# A minibinder against an archaeal DUF86 protein

Our target, a DUF86 domain-containing protein from a Desulfurococcaceae archaeon: MSEVPVSCYSEALRLVKDAVDSYVKYRKDGRLSDLKHALASLLRSYVLLLEGRYLPELDLTNLASIALDKGIISRELYSDVVTANLILNGYLSSDLSFVEEVFNKLLDKLSKHDPYVSQQMYLFRY

Our starting minibinder: QFRFAGSPEGLRRVLDQAEAILARAEDVRDPDLRQLVDALRLLVDRVKERPDRATPRDERILAQLIRALEAGGVPAV

A model of the two together, with the target as the first chain:
């Protein structure tokens, strides 16, 4: 993680901004697709920073699996993401507060990991 | 400070139900049901590893996964 190419870092920051913007949009429109996009963008930014290279298009569970394998998220948080994905895809009854909590836990954890992400949280959150 | 609000017996019963479903779900191939089975396996293993960290929300999610799998026909016992 110490040597991330500039292009990957710039893209990761754009993904964090996209995640926060999508989350704000979700808070206004209530659309599950906006919340799902917010989670996906956030996880992709984190994995991009960890891998230091571009990754193929992956779904939420695969992105979270990479983060778990790299030791960046706990088994508890991984389980939460898997559950959130099931809620977002309609396999479990909708408990959107749970999914919102998962997003905020991931955002908080990412901000502690990278100071530029922390700065983006401050500038674009609400 | 976090503590488990439900009973140890209640959590144990839900975990036993989940294990019974998981034992019969090994050959589930439907992608939708497979995701539910995998999520149930993950949550059961996590709770069993650290039952002192289990929450009432964990129990509710376990129950929801069990109900969803039963409604999907795996395993209707």
């Amino acid at each position: 993680m110490s040597e991330v190419p500039v292009s990957c870092y710039s893209e990761a920051l754009r993904l964090v901004k996209d995640a926060v913007d999508s989350y704000v949009k979700y808070r206004k429109d209530g659309r599950l697709s906006d919340l799902k996009h917010a989670l996906a963008s956030l996880l992709r930014s984190y994995v991009l920073l960890l891998e230091g290279r571009y990754l193929p298009e992956l779904d939420l569970t695969n992105l979270a699996s990479i983060a778990l394998d790299k030791g960046i998220i706990s088994r508890e948080l991984y389980s939460d993401v898997v559950t959130a994905n099931l809620i977002l895809n309609g396999y479990l009854s909708s408990d959107l507060s749970f999914v919102e909590e998962v997003f905020n836990k991931l955002l908080d954890k990412l901000s502690k990991h990278d100071p530029y992400v922390s700065q983006q949280m401050y500038l674009f959150r609400y | 400070q976090f503590r488990f609000a439900g009973s140890p017996e209640g959590l144990r019963r839900v975990l036993d139900q989940a294990e019974a479903i998981l034992a019969r779900a090994e050959d589930v191939r439907d992608p939708d049901l497979r995701q539910l089975v995998d999520a149930l396996r993950l949550l059961v293993d996590r709770v069993k590893e650290r039952p002192d960290r289990a929450t009432p929300r964990d129990e509710r999610i376990l129950a929801q996964l069990i109900r969803a799998l039963e409604a999907g026909g795996v395993p209707a016992v």

The site is a largely helical surface with an adjoining loop. Binder helix 2 runs along target E76, Y78, V82, L86 and Y91, while helix 3 meets target T83, L92, F98 and E101. All structures here are modelled, so every binding effect is a prediction, not a measurement.

## The two contact helices

Placing L36->A, L42->M, L43->E and R53->F in the starting binder is predicted to shift binding unfavorably. Originally, binder L36 rests against target L86, and L42 against target Y78 and V82, while L43 and R53 only graze the surface. The mutant cannot be placed reliably. Trimming one leucine and replacing another with a charge may spoil a nonpolar face, but we keep the starting design without knowing which mutation matters.

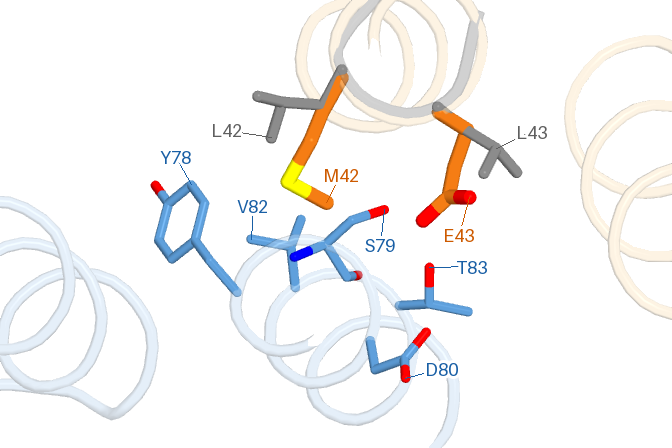
L42->M and L43->E, laid onto the earlier pose near target Y78, S79, V82 and T83, with old side chains gray, new ones orange and target residues blue. Dashes in these pictures mark polar contacts in a single prediction; the text follows the consensus of the predictions, so the two can differ.

With L65->Y, predicted binding moves sharply upward. The leucine on helix 3 reaches only target L92. Tyrosine keeps that contact, adds target L86 and T83, and hydrogen-bonds to T83. Nearby, binder Q35 gains target Y91, and L36 trades L86 for Y91 and L92. A broad ring with a polar tip seems to suit a spot where leucines border a threonine. This becomes the running best.

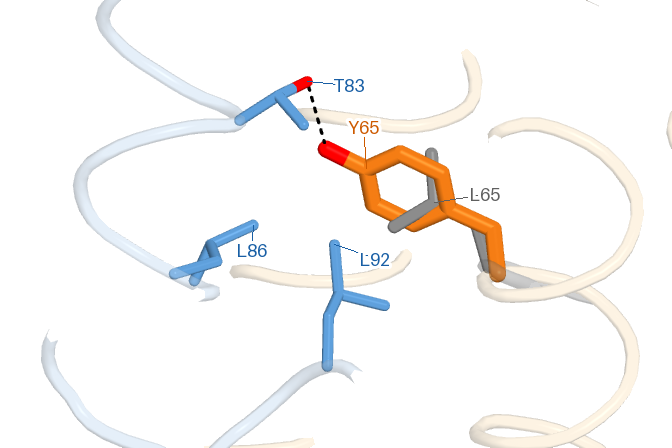
L65->Y beside target T83, L86 and L92.

For A39->V, E49->Q, R53->A and Y65->H, the modelled consequence is a large loss in complex formation. No dependable pose emerges. Binder E49 and R53 lose the charges that paired with target R75 and E76, valine adds bulk near target V82 and L86, and the shorter histidine may not span tyrosine's contacts. Any of these could contribute.

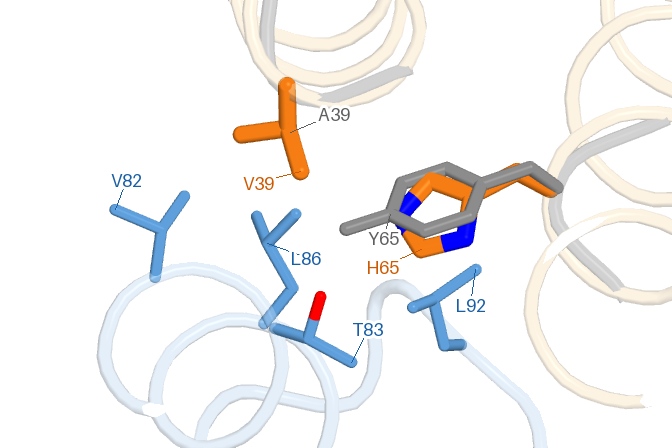
Y65->H and A39->V, laid onto the earlier pose near target V82, T83, L86 and L92.

The mutant with Q35->K, D45->R, R46->K and Y65->K looks, in the model, like a far worse binder than the running best. Its placement is uncertain. Binder Q35 and Y65 both lay against target L86, so two lysines may bring unwelcome charge to a greasy patch. Binder D45 had no stable partner, and lysine at 46 preserves the charge facing target E76.

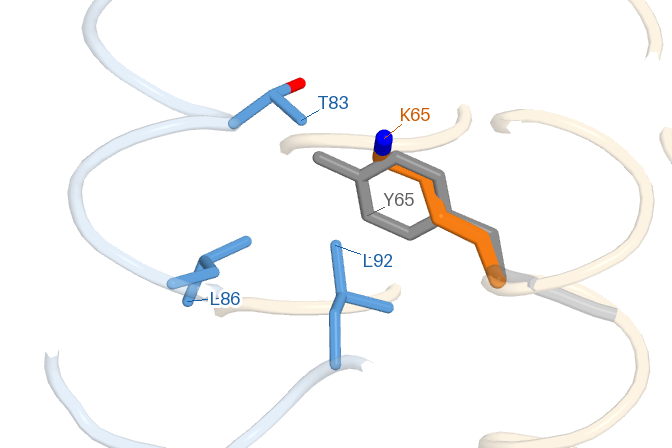
Y65->K, laid onto the earlier pose near target T83, L86 and L92.

Next come D32->Q, L42->F, I61->M and Y65->A, predicted to bind much more loosely than the running best. Again the complex is poorly defined. Alanine offers neither tyrosine's ring nor its hydroxyl. The other mutations also alter established contacts: binder 32 with target Y91, 42 with Y78, S79 and V82, and 61 with T83 and F98.

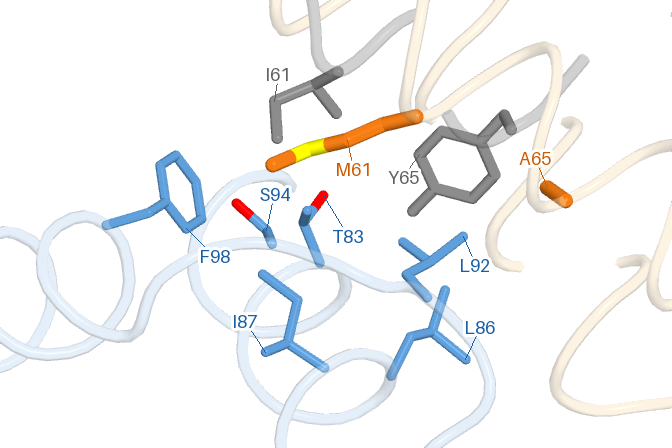
I61->M and Y65->A near target T83, L86, L92 and F98.

With D32->V, Q35->E, D38->H and A39->G, the binder's predicted hold on the target is stronger. Where D38 had no lasting partner, histidine hydrogen-bonds to target Y78 and leans on V82. Valine at 32 gives up a hydrogen bond but stays against target Y91, while E35 and G39 make only glancing contact. Binder L36 regains target L86, and R57 adds a salt bridge to target D95. The histidine is a plausible contributor, though nothing isolates it. All four mutations join the running best.

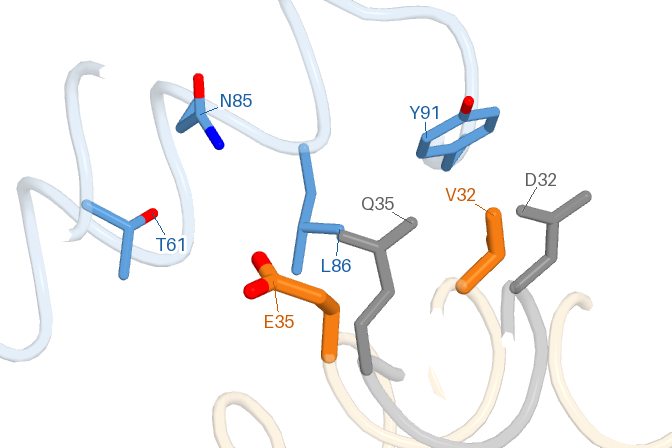
Q35->E and D32->V near target N85, L86 and Y91.

## Around the target's loop, and the binder's periphery

Introducing V32->S, L36->F, Y65->I and A68->V shifts predicted binding very unfavorably. Isoleucine at 65 touches only target L92, much as the original leucine did, and the hydrogen bond to T83 disappears. Serine at 32 scarcely reaches target Y91, and binder R57 loses target D95. F36 adds contact with Y91, apparently too little to compensate, and V68 remains marginal.

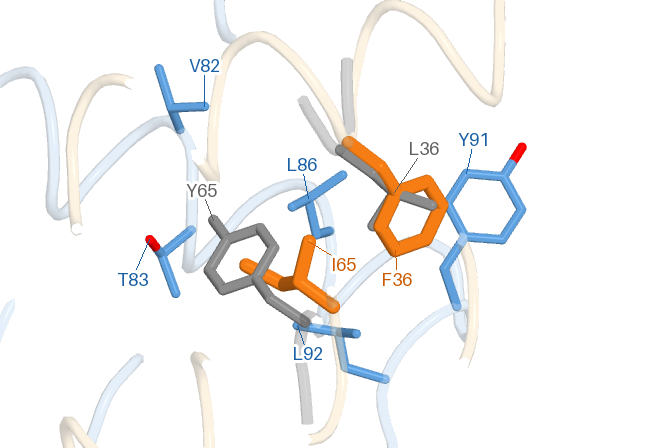
L36->F and Y65->I beside target T83, L86, Y91 and L92.

R24->N leaves predicted binding about where it was. Neither side chain on helix 1 engages the target consistently. The salt bridge from binder R57 to target D95 drops out, which suggests that it is dispensable. We keep R24.

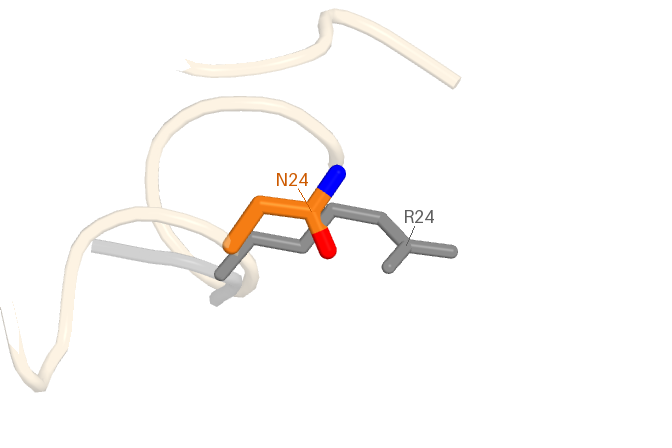
R24->N, with no target residue close enough to draw.

For V32->D, H38->D, R46->Q and Y65->F, the computed change in complex formation is a large loss. The model finds no convincing arrangement. Phenylalanine keeps the ring but lacks the hydroxyl to bond with target T83. However, the binder also loses the histidine that held target Y78 and the arginine beside target E76, so we cannot blame the hydroxyl alone.

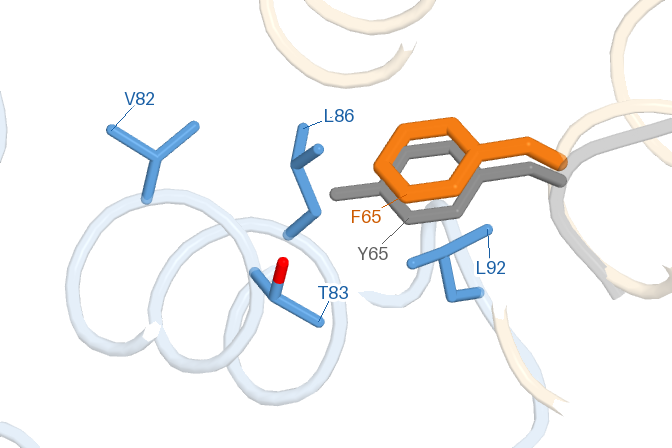
Y65->F near target V82, T83, L86 and L92.

The E9->A mutant is predicted to be neither better nor worse than the running best. Glutamate and alanine both lack steady target contact, so this helix 1 charge probably contributes little. E9 stays.

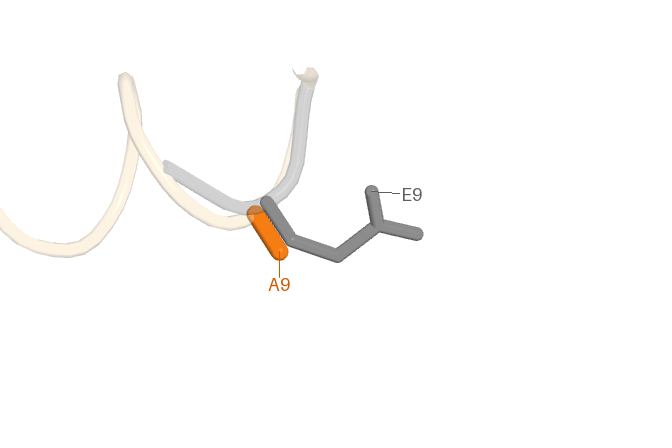
E9->A, with no target residue within drawing range.

E35->P, H38->E, R46->W and R57->H together are expected to bind far more loosely than the running best. No trustworthy pose is found. Binder R57 had formed salt bridges with target D95 and E101, hydrogen-bonded to S97 and lain against F98. Shorter, mostly neutral histidine is unlikely to do all that. Proline may also distort helix 2, where the side chains meeting target Y78 and E76 are both replaced.

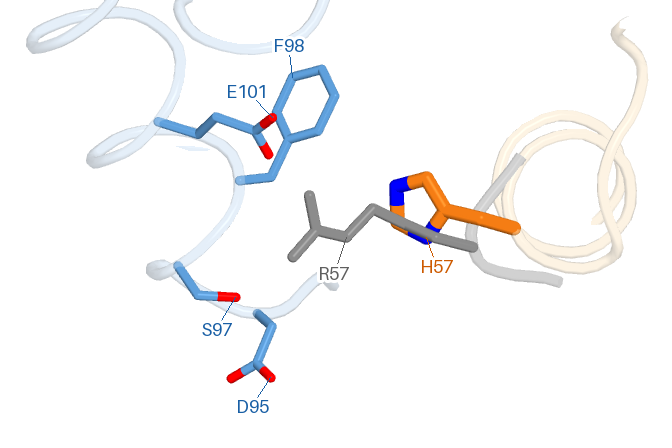
R57->H near target D95, S97, F98 and E101.

In the Q1->N mutant, the modelled hold on the target is essentially unchanged. Neither amide at the binder's tip has a regular partner. Binder R57 again loses target D95 without evident cost, and we retain Q1.

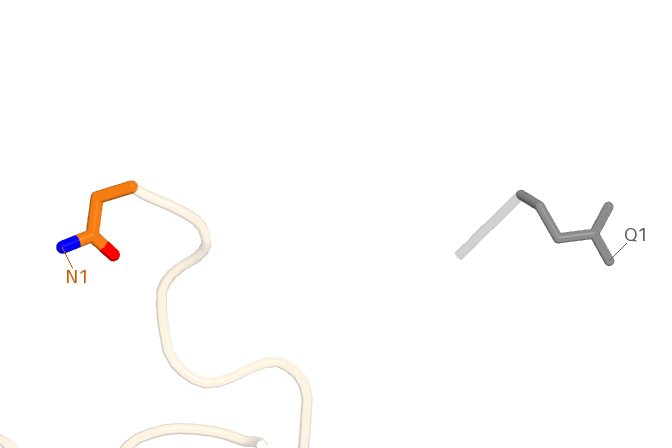
Q1->N, with the old binder laid onto the new pose and no target residue near enough to show.

Placing A68->Q in the running best makes little difference to predicted binding. Both side chains merely brush target Y91 and L92, so this edge seems to have room for glutamine without rewarding it. A68 remains.

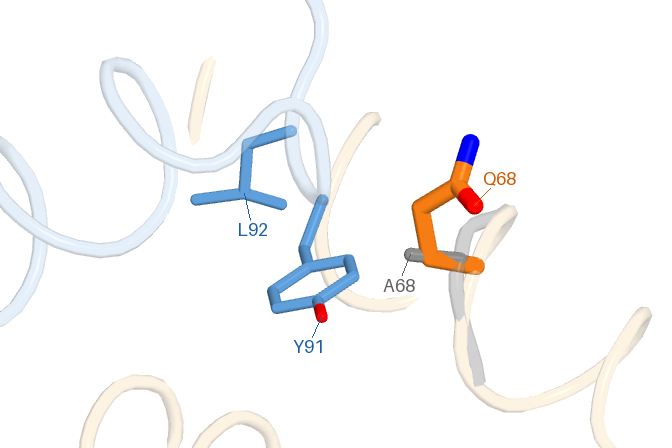
A68->Q beside target Y91 and L92.

## Helix 2 and the target's acidic patch

With E35->D, L36->F, H38->E and L43->A, predicted binding moves steeply downward. Glutamate at 38 keeps neither of histidine's contacts with target Y78 and V82. F36 trades target L92 for Y91, while D35 and A43 remain peripheral. Elsewhere, binder V32, R57 and Y65 lose, respectively, contact with target Y91, the bridge to D95 and packing against T83. Binder R46 also approaches the like charge of target K105. Such scattered changes suggest the whole binder sits less well.

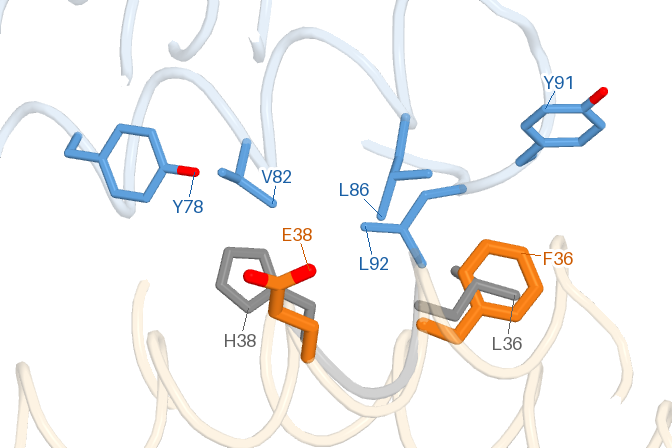
L36->F and H38->E near target Y78, V82, L86, Y91 and L92.

For L42->V, the model shows no real difference in complex formation. The smaller valine still meets target Y78 and S79, although both it and binder H38 lose V82. Some nonpolar bulk here appears expendable. We keep leucine.

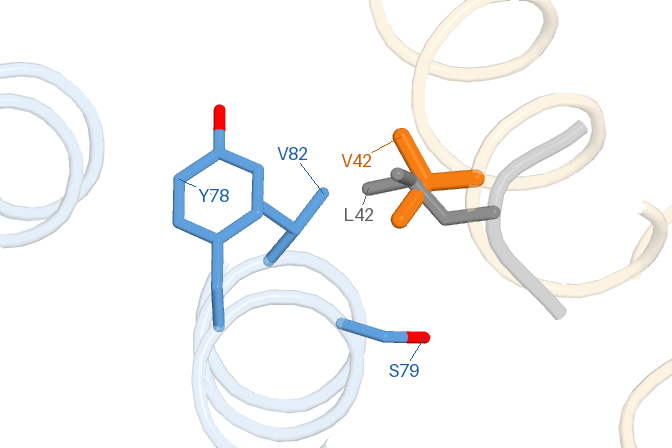
L42->V beside target Y78, S79 and V82.

The mutant carrying E35->V, L43->N, R57->K and A68->K looks like a much poorer binder than the running best, by prediction. Binder K57 keeps target E101 and F98 but loses D95 and S97. Yet the others gain contacts: V35 settles against target L86, N43 hydrogen-bonds to T83, and K68 reaches L92. These contacts do not readily explain so large a drop.

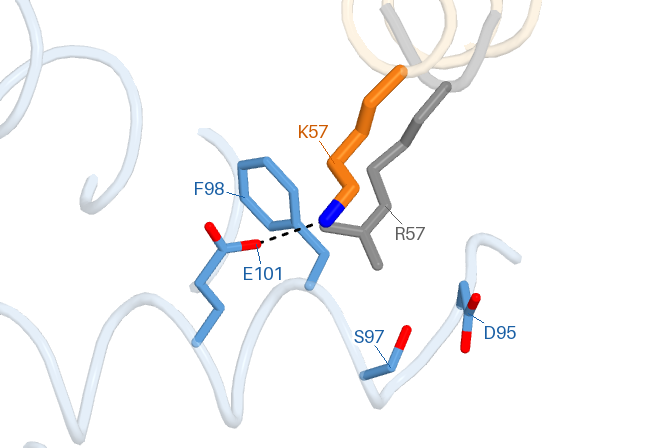
R57->K near target D95, S97, F98 and E101.

## What this target wants

The best design overall combines L65->Y with D32->V, Q35->E, D38->H and A39->G. It has a confidently modelled interface and is predicted to bind far better than the start.

Its sequence: QFRFAGSPEGLRRVLDQAEAILARAEDVRDPVLRELVHGLRLLVDRVKERPDRATPRDERILAQYIRALEAGGVPAV

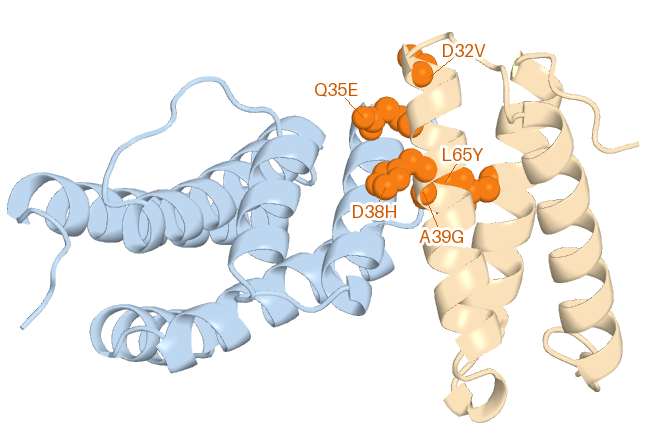
The final complex, with the target pale blue, the binder pale orange and side chains that differ from the start as orange spheres.

Above all, the predictions favor tyrosine at binder 65, covering target L86 and L92 while hydrogen-bonding to T83. It is the only gain traced to a single mutation. Around it, the favored design places nonpolar V32 against target Y91, L36 against L86 and L92, and I61 against F98, with Q64 meeting target S93.

Along helix 2, the models favor histidine at 38 for target Y78, an aliphatic leucine or valine at 42, and arginine at 46 beside target E76. On helix 3, they favor arginine at 57, reaching target E101, S97 and F98, with the bridge to D95 apparently optional.

The predictions argue against replacing Y65 or R57, putting an acid at 38, or enlarging L36 to phenylalanine, though each was tested only alongside other mutations. The single changes tried at binder positions 1, 9, 24 and 68 offer no predicted gain.